Scientist: What are the sequences, and how does the starting design sit?

The target is FlgA, the enterobacterial flagellar basal body P-ring formation protein: MKPDIYLPVIVAKNTLERGAVISPSDIELKKRNISSSRAGVITNPDEVVGLTVKRRIRDLQPISPAQLDQPIMVDRGQRVVMIAEQDGIEARTMGEAMKKGRKGDMIKVKNESSQRVVSAVVDNMGVVRMLYAPGQ

The starting minibinder has 72 residues: SPDVEFKIRPKEIDNPEEMREVMMELKELLNLDDEDGDVSVHIGGDTFIFKQKNGDIDLDDLEKVFKFVFRQ

The predicted pose of the binder on its target:
């Protein structure tokens, strides 16, 4: 016997057409049975607000990640902020993205000062984060 | 403008030697560990600007910042 599992998940309050940018007023949390959900669900409004709809989302339906378009956050040649953080200290410097990327993409970035190329992960609009080396 | 900018949360670091060590590690990750120029440090709402030579951050400068910020 499979247990019923209900979670508050993000649902659309109104039908959202492809190309719409989701606002807080477009969504609400509703308890839904997720026991058979294969498309995935979203439980945090911050993961949805500001994203563009890739496929129509019907009203009163849970929003899945597959229905959302992840925006291009850095373009090739764009000046970006390079961030490294450890132990309550954040370091920032400027670089140039060597290819376009969406949040979570690993791209090469040229440090403006040193002109050296390093790999970084796209974190936000115009922002990349450095990966920590193992053994730190 | 500075070549690298540090933001420091004072509740998480209270030791200038440790602060310097972490700052040098972060500079290495950013590929700045041998650069000259200005370093900006933001801590406790204050901003301090240091000169670095050959990538080195002077511990005496950090100790002065610590004494100013953590006098209490």
């Amino acid at each position: 016997m499979k247990p019923d599992i209900y979670l508050p998940v993000i649902v659309a309050k109104n039908t959202l057409e492809r190309g719409a940018v989701i606002s807080p007023s477009d969504i609400e949390l509703k308890k839904r049975n997720i026991s058979s959900s294969r498309a995935g669900v979203i439980t945090n409004p911050d993961e949805v607000v500001g994203l563009t709809v890739k496929r129509r989302i019907r009203d009163l339906q849970p929003i899945s990640p597959a229905q959302l378009d992840q925006p291009i956050m850095v373009d090739r040649g764009q000046r970006v902020v390079m961030i490294a953080e450890q132990d309550g200290i954040e370091a920032r410097t400027m670089g140039e993205a060597m290819k376009k990327g969406r949040k979570g993409d690993m791209i090469k970035v040229k440090n403006e000062s040193s002109q050296r190329v390093v790999s970084a992960v796209v974190d936000n609009m115009g922002v990349v984060r450095m990966l920590y080396a193992p053994g730190q | 403008s500075p070549d690298v900018e540090f933001k420091i949360r004072p509740k998480e670091i209270d030791n200038p030697e440790e602060m310097r060590e972490v700052m040098m590690e972060l500079k290495e990750l950013l590929n700045l560990d041998d650069e000259d120029g200005d370093v900006s440090v933001h801590i406790g709402g204050d901003t301090f600007i240091f000169k670095q030579k050959n990538g080195d951050i002077d511990l005496d400068d950090l100790e002065k910042v610590f004494k100013f910020v953590f006098r209490q």

Colleague: All structures and binding effects here are computed predictions, not experimental measurements. The binder's first strand pairs with a target strand, with Glu5, Lys7 and Arg9 making backbone hydrogen bonds to the target's Arg92, Glu90 and Gly88. Its first helix lays Val22, Met23, Leu26, Leu29 and Leu30 across a largely nonpolar surface including the target's Met82, Ala84, Ile89 and Ala91. The following loop reaches the target's Ser114 and Arg116. This design is our initial reference, and any mutant predicted to bind better replaces it.

Scientist: What does p.Glu25Asn do?

Colleague: It is expected to help, and becomes the reference. On the binder's helix, Glu25 hydrogen-bonds to the target's Gln86, whereas the shorter, neutral asparagine only grazes it. The contacts don't explain the gain, though shedding a negative charge may suit a region of the target that includes Glu85 and Asp87.

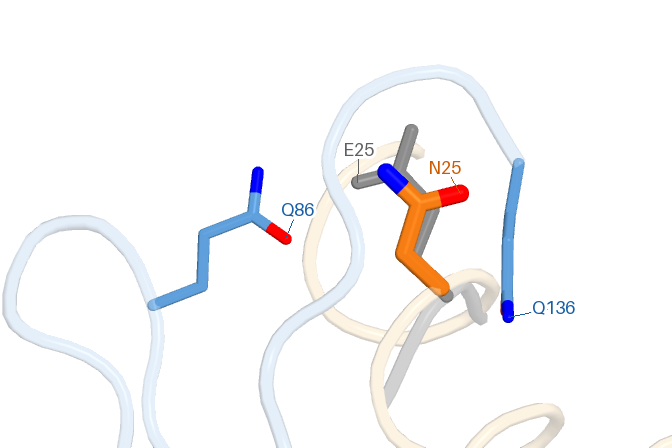
The p.Glu25Asn swap near the target's Gln86 and Gln136, with the old side chain gray, the new one orange and target residues blue. Throughout, dashed lines are the polar contacts of just the one model drawn; the text counts only contacts that most of the models share.

Scientist: And p.Leu30Trp + p.Asp34Trp?

Colleague: That mutant is expected to be a much weaker binder. Leu30, at the helix's end, rests against the target's Met82, Ala84, Ala91, Thr93 and Met130, while Asp34 in the loop now has no consistent partner. With both tryptophans, no reliable binding pose emerges. Crowding at position 30 is a plausible cause, but the swaps aren't separated.

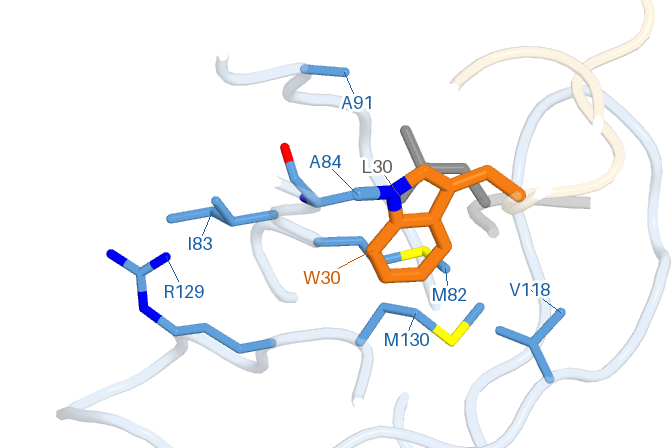
The p.Leu30Trp swap among the target's Met82, Ala84, Ala91 and Met130.

Scientist: How does p.Asp3Phe + p.Val4Ala fare?

Colleague: It is expected to hurt badly. Phe3 keeps the backbone hydrogen bond to the target's Thr93. Val4, on the binder's strand, brushes the target's Ala91 and Arg92, and alanine brushes only Arg92. Such small changes don't account for the loss. Alanine favors strands less than valine does, and phenylalanine may suit this polar edge poorly, but neither can be singled out.

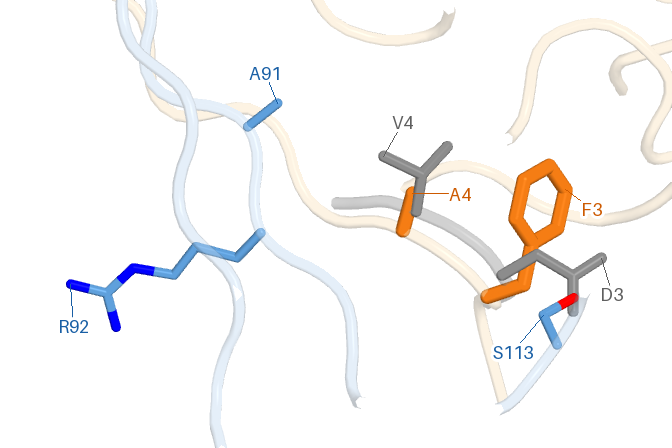
The p.Asp3Phe + p.Val4Ala swaps beside the target's Ala91, Arg92 and Ser113.

Scientist: What about p.Leu26Asp?

Colleague: This is expected to be a far weaker binder. Leu26 lies in the middle of the helix's contact face, against the target's Ala84, Glu85, Gln86, Ile89 and Ala91. With aspartate, the complex cannot be placed with confidence. Presumably nonpolar packing is lost, and burying a charge there adds to the cost.

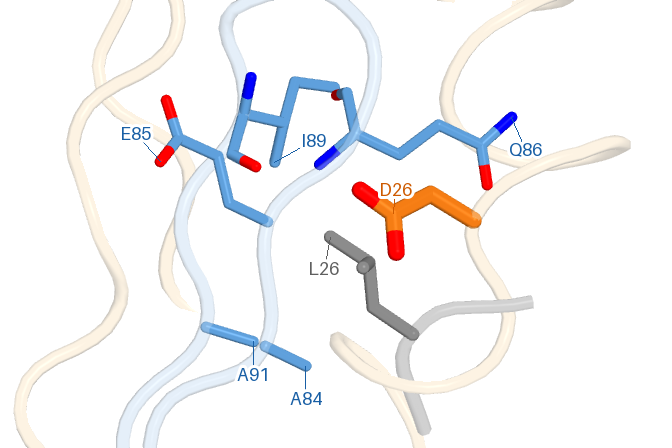
The p.Leu26Asp swap overlaid on the reference pose, with the target's Ala84, Glu85, Gln86, Ile89 and Ala91.

Scientist: What happens with p.Phe6Tyr?

Colleague: It is expected to hurt a great deal. Both rings lean from the binder's strand onto the target's Ala91, so the contacts offer no explanation. The added hydroxyl may end up in nonpolar surroundings without a hydrogen-bond partner.

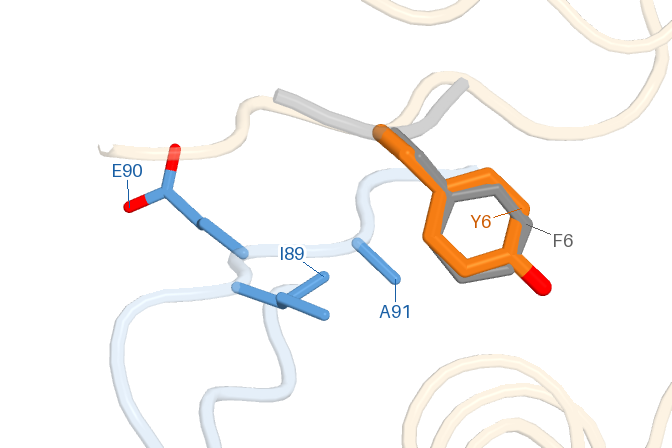
The p.Phe6Tyr swap next to the target's Ile89, Glu90 and Ala91.

Scientist: And p.Leu30Ile?

Colleague: A much weaker binder is expected. Isoleucine keeps the backbone hydrogen bond to the target's Asn111 and still touches Thr93 and Met130, but loses Met82, Ala84 and Ala91. It is the same size as leucine yet branches closer to the backbone, which suggests that this pocket needs a particular shape as well as a nonpolar group.

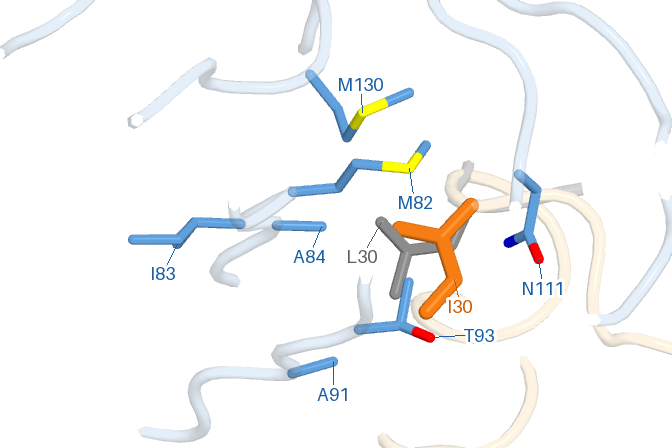
The p.Leu30Ile swap amid the target's Met82, Ala84, Ala91, Thr93, Asn111 and Met130.

Scientist: What does p.Ile8Leu give?

Colleague: It is expected to hurt severely. Either side chain reaches from the binder's strand to the target's Ile89. With leucine, however, the binder's Arg9 loses its backbone bond to Gly88, and Met23 comes away from Ile89, although Leu29 gains contact with the target's Tyr132. Isoleucine's branching favors strands and probably helps hold this end of the pairing in place.

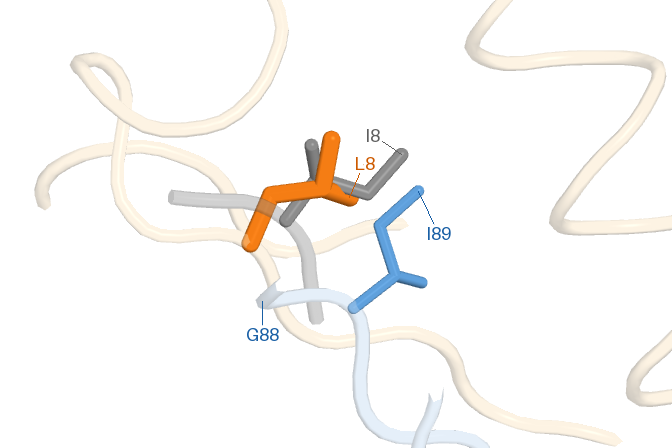
The p.Ile8Leu swap by the target's Gly88 and Ile89.

Scientist: How about p.Arg9Asp + p.Leu29Glu?

Colleague: The pair is expected to make a weaker binder. Asp9, just past the strand, keeps the backbone bond to the target's Gly88 and nestles against it, but arginine's salt bridge to Glu85 is gone. On the helix, Leu29 contacts the target's Ala84 and Met130, while glutamate merely skims that patch. Added negative charge near acidic residues and lost nonpolar packing could both contribute.

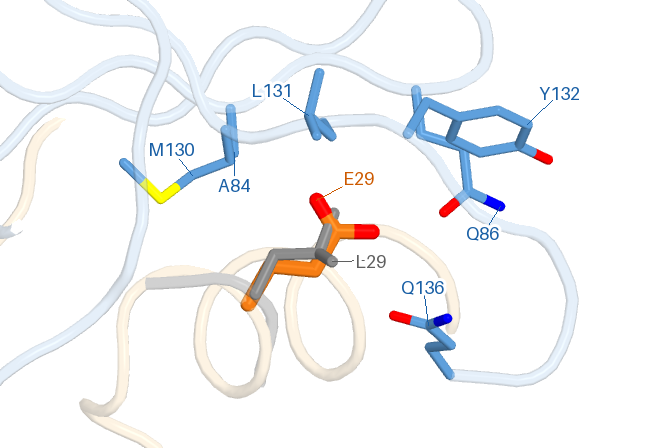
The p.Leu29Glu swap near the target's Ala84, Gln86, Met130 and Tyr132.

Scientist: What is the effect of p.Asn31Glu?

Colleague: It is expected to make little difference, so the reference stays. In the loop after the helix, glutamate turns asparagine's hydrogen bond with the target's Arg116 into a salt bridge. The backbone bond to Ser114 and the packing against Arg116 and Val118 remain. An exposed charge pair may barely repay the cost of displacing water.

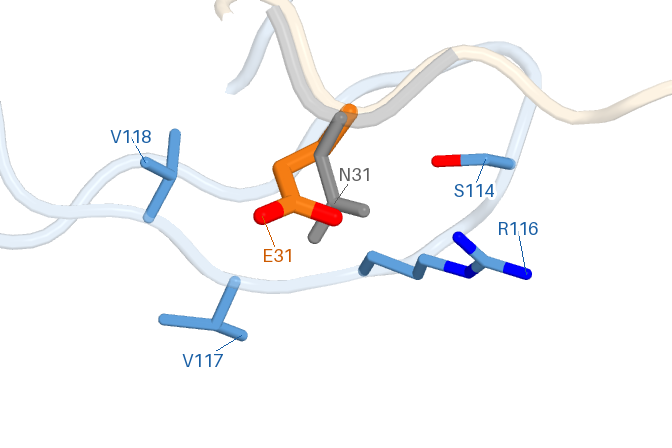
The p.Asn31Glu swap with the target's Ser114, Arg116 and Val118.

Scientist: And p.Leu26Ala?

Colleague: That is expected to hurt greatly. Alanine is too short to reproduce leucine's packing across the target's Ala84, Ile89 and Ala91, and no dependable pose is found. Since alanine is uncharged and suits helices, this suggests aspartate's charge was only part of its trouble: the site seems to need nonpolar bulk.

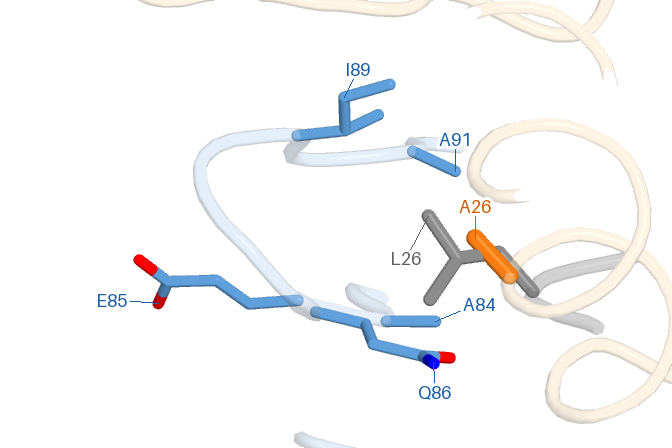
The p.Leu26Ala swap facing the target's Ala84, Glu85, Gln86, Ile89 and Ala91.

Scientist: What comes of p.Arg9Asn + p.Leu29Met?

Colleague: This mutant is expected to be a stronger binder, and both swaps enter the reference. Asn9 gives up the salt bridge to the target's Glu85, but keeps the backbone bond to Gly88 and rests against it. Met29 holds on to the target's Ala84 and meets Tyr132 in place of Met130. Elsewhere, the binder's Leu32 gains contact with Asn111, and Asn31 loses its hydrogen bond to Arg116. Flexible methionine may fit beside the aromatic ring well. Neither swap can take sole credit, but the Glu85 salt bridge appears dispensable.

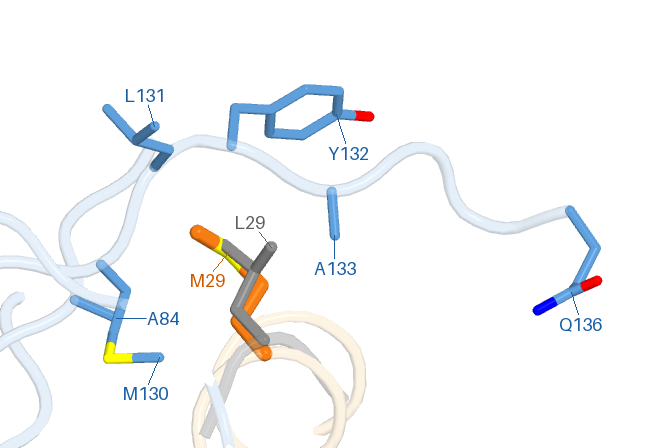
The p.Leu29Met swap alongside the target's Ala84, Met130 and Tyr132.

Scientist: What about p.Asn9Tyr?

Colleague: It is expected to hurt. Tyrosine makes the same backbone bond and side-chain contact with the target's Gly88 as asparagine, so the contacts leave the decline unexplained. A large ring that finds no new partner may simply suit this loop less well.

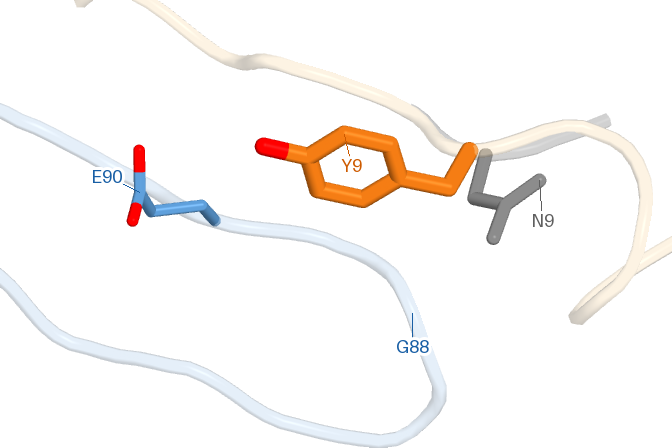
The p.Asn9Tyr swap near the target's Gly88 and Glu90.

Scientist: How does p.Asn31Gly do?

Colleague: It is expected to help, and we carry it forward. Glycine keeps the backbone bond to the target's Ser114 while giving up the packing on Arg116 and Val118. The binder's Asp3 gains a hydrogen bond to Ser113, whereas Leu32 leaves Thr93 and Asp34 loses a salt bridge it has in the reference with Arg116. Glycine readily adopts the backbone angles that end a helix, so it may relieve strain. That would also fit glutamate bringing no benefit here.

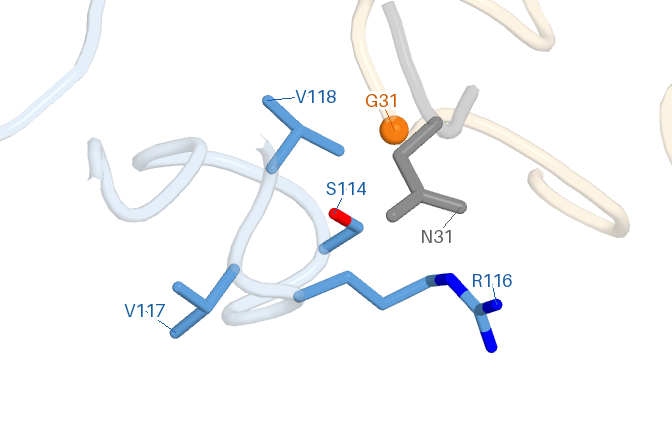
The p.Asn31Gly swap beside the target's Ser114, Arg116 and Val118.

Scientist: And p.Met29Leu + p.Leu30Pro?

Colleague: A far weaker binder is expected. In the reference, Met29 covers the target's Ala84, Met130 and Tyr132, and Leu30 fills the neighboring pocket; the mutant has no credible pose. Earlier references accommodate leucine at 29, so proline is the likelier cause. It disrupts helices and lacks leucine's reach, though it isn't tested alone.

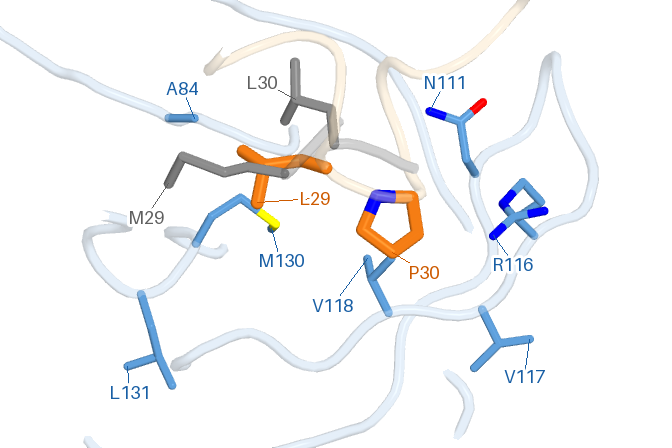
The p.Met29Leu + p.Leu30Pro swaps overlaid on the reference pose, with the target's Ala84, Asn111 and Met130.

Scientist: What does p.Met19Leu change?

Colleague: It is expected to leave binding about the same, and isn't kept. Met19, on the helix, hardly reaches the target's Ile89. Leucine packs against it, but the binder's Met23 loses its own contact there, and Asn9 stops packing on Gly88. This looks like a trade of contacts with no net gain.

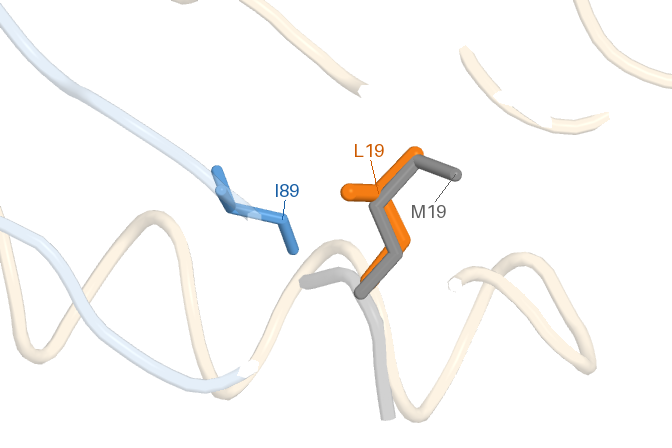
The p.Met19Leu swap near the target's Ile89.

Scientist: How about p.Lys7Thr + p.Val22Thr?

Colleague: Together they are expected neither to help nor to hurt, so the reference stands. Thr7 preserves the backbone pairing with the target's Glu90. Thr22 has nearly valine's shape and still lies against Gln86 and Ile89, suggesting that this part of the helix tolerates a hydroxyl. The binder's Glu18 also no longer sits close to the like-charged Asp87 of the target, without evident benefit.

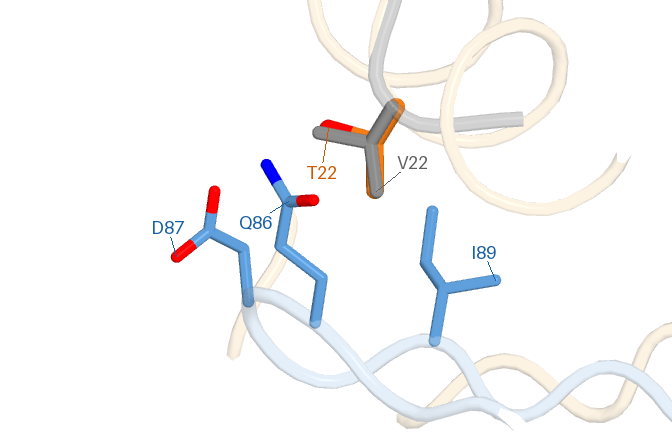
The p.Val22Thr swap by the target's Gln86, Asp87 and Ile89.

Scientist: And p.Lys7Thr alone?

Colleague: It is expected to be about neutral, and isn't adopted. Lysine and threonine both bond to the target's Glu90 through the backbone, so the side chain seems secondary. This also suggests that Thr22 isn't masking a large effect in the double mutant.

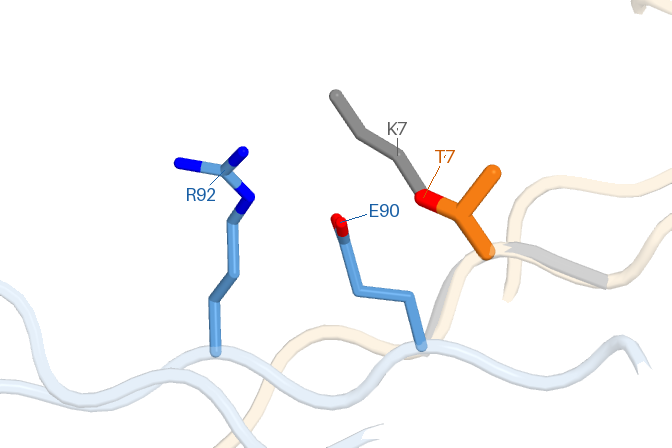
The p.Lys7Thr swap next to the target's Glu90 and Arg92.

Scientist: What does p.Asp3Thr do?

Colleague: No real change in binding is expected, and Asp3 stays. Threonine keeps the backbone bond to the target's Thr93 but loses the hydrogen bond and packing with Ser113. Meanwhile, the binder's Leu32 regains Thr93 and Asp34 regains its salt bridge to Arg116. These peripheral contacts appear to offset one another.

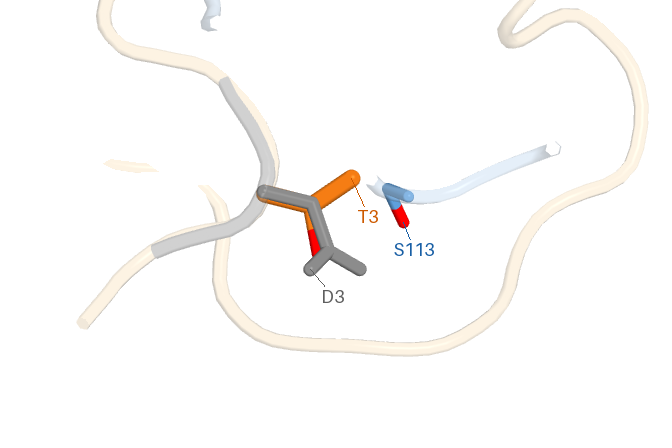
The p.Asp3Thr swap near the target's Ser113.

Scientist: Which design comes out best overall?

Colleague: The one carrying p.Arg9Asn + p.Glu25Asn + p.Leu29Met + p.Asn31Gly. It is expected to be a much stronger binder than the start, and its interface is predicted with confidence.

Its sequence is: SPDVEFKINPKEIDNPEEMREVMMNLKEMLGLDDEDGDVSVHIGGDTFIFKQKNGDIDLDDLEKVFKFVFRQ

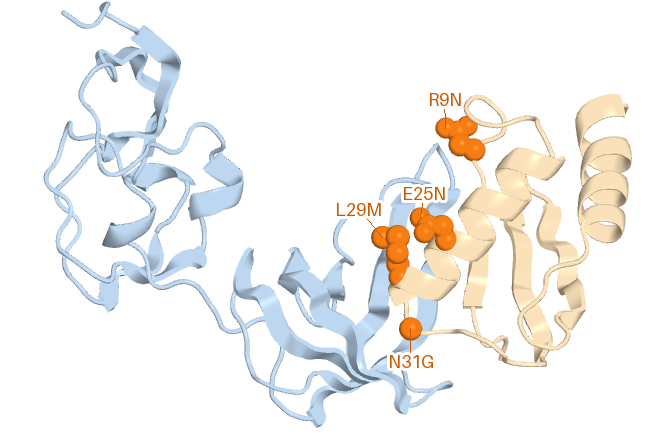
The whole final complex, with the target pale blue, the binder pale orange and side chains that differ from the start as orange spheres.

Scientist: So what does this target want from a binder?

Colleague: The predictions favor a strand paired with the target's Gly88, Glu90 and Arg92, backed by closely fitted nonpolar side chains. Binder Phe6 and Ile8 cover the target's Ala91 and Ile89, and Leu26 and Leu30 fill the surface around Ala84. Even conservative replacements, namely tyrosine at 6, leucine at 8 and isoleucine at 30, are predicted to be very costly.

Around that core, the predictions favor neutral asparagine at 25, glycine at 31 where the helix ends, and asparagine at 9 together with methionine at 29. Positions 3, 7, 19 and 22 accept the modest swaps tried, and an extra salt bridge to the target's Arg116 brings no predicted gain. They argue against shrinking or charging position 26, reshaping position 30, placing a bulky ring at 9, or making 9 and 29 both acidic.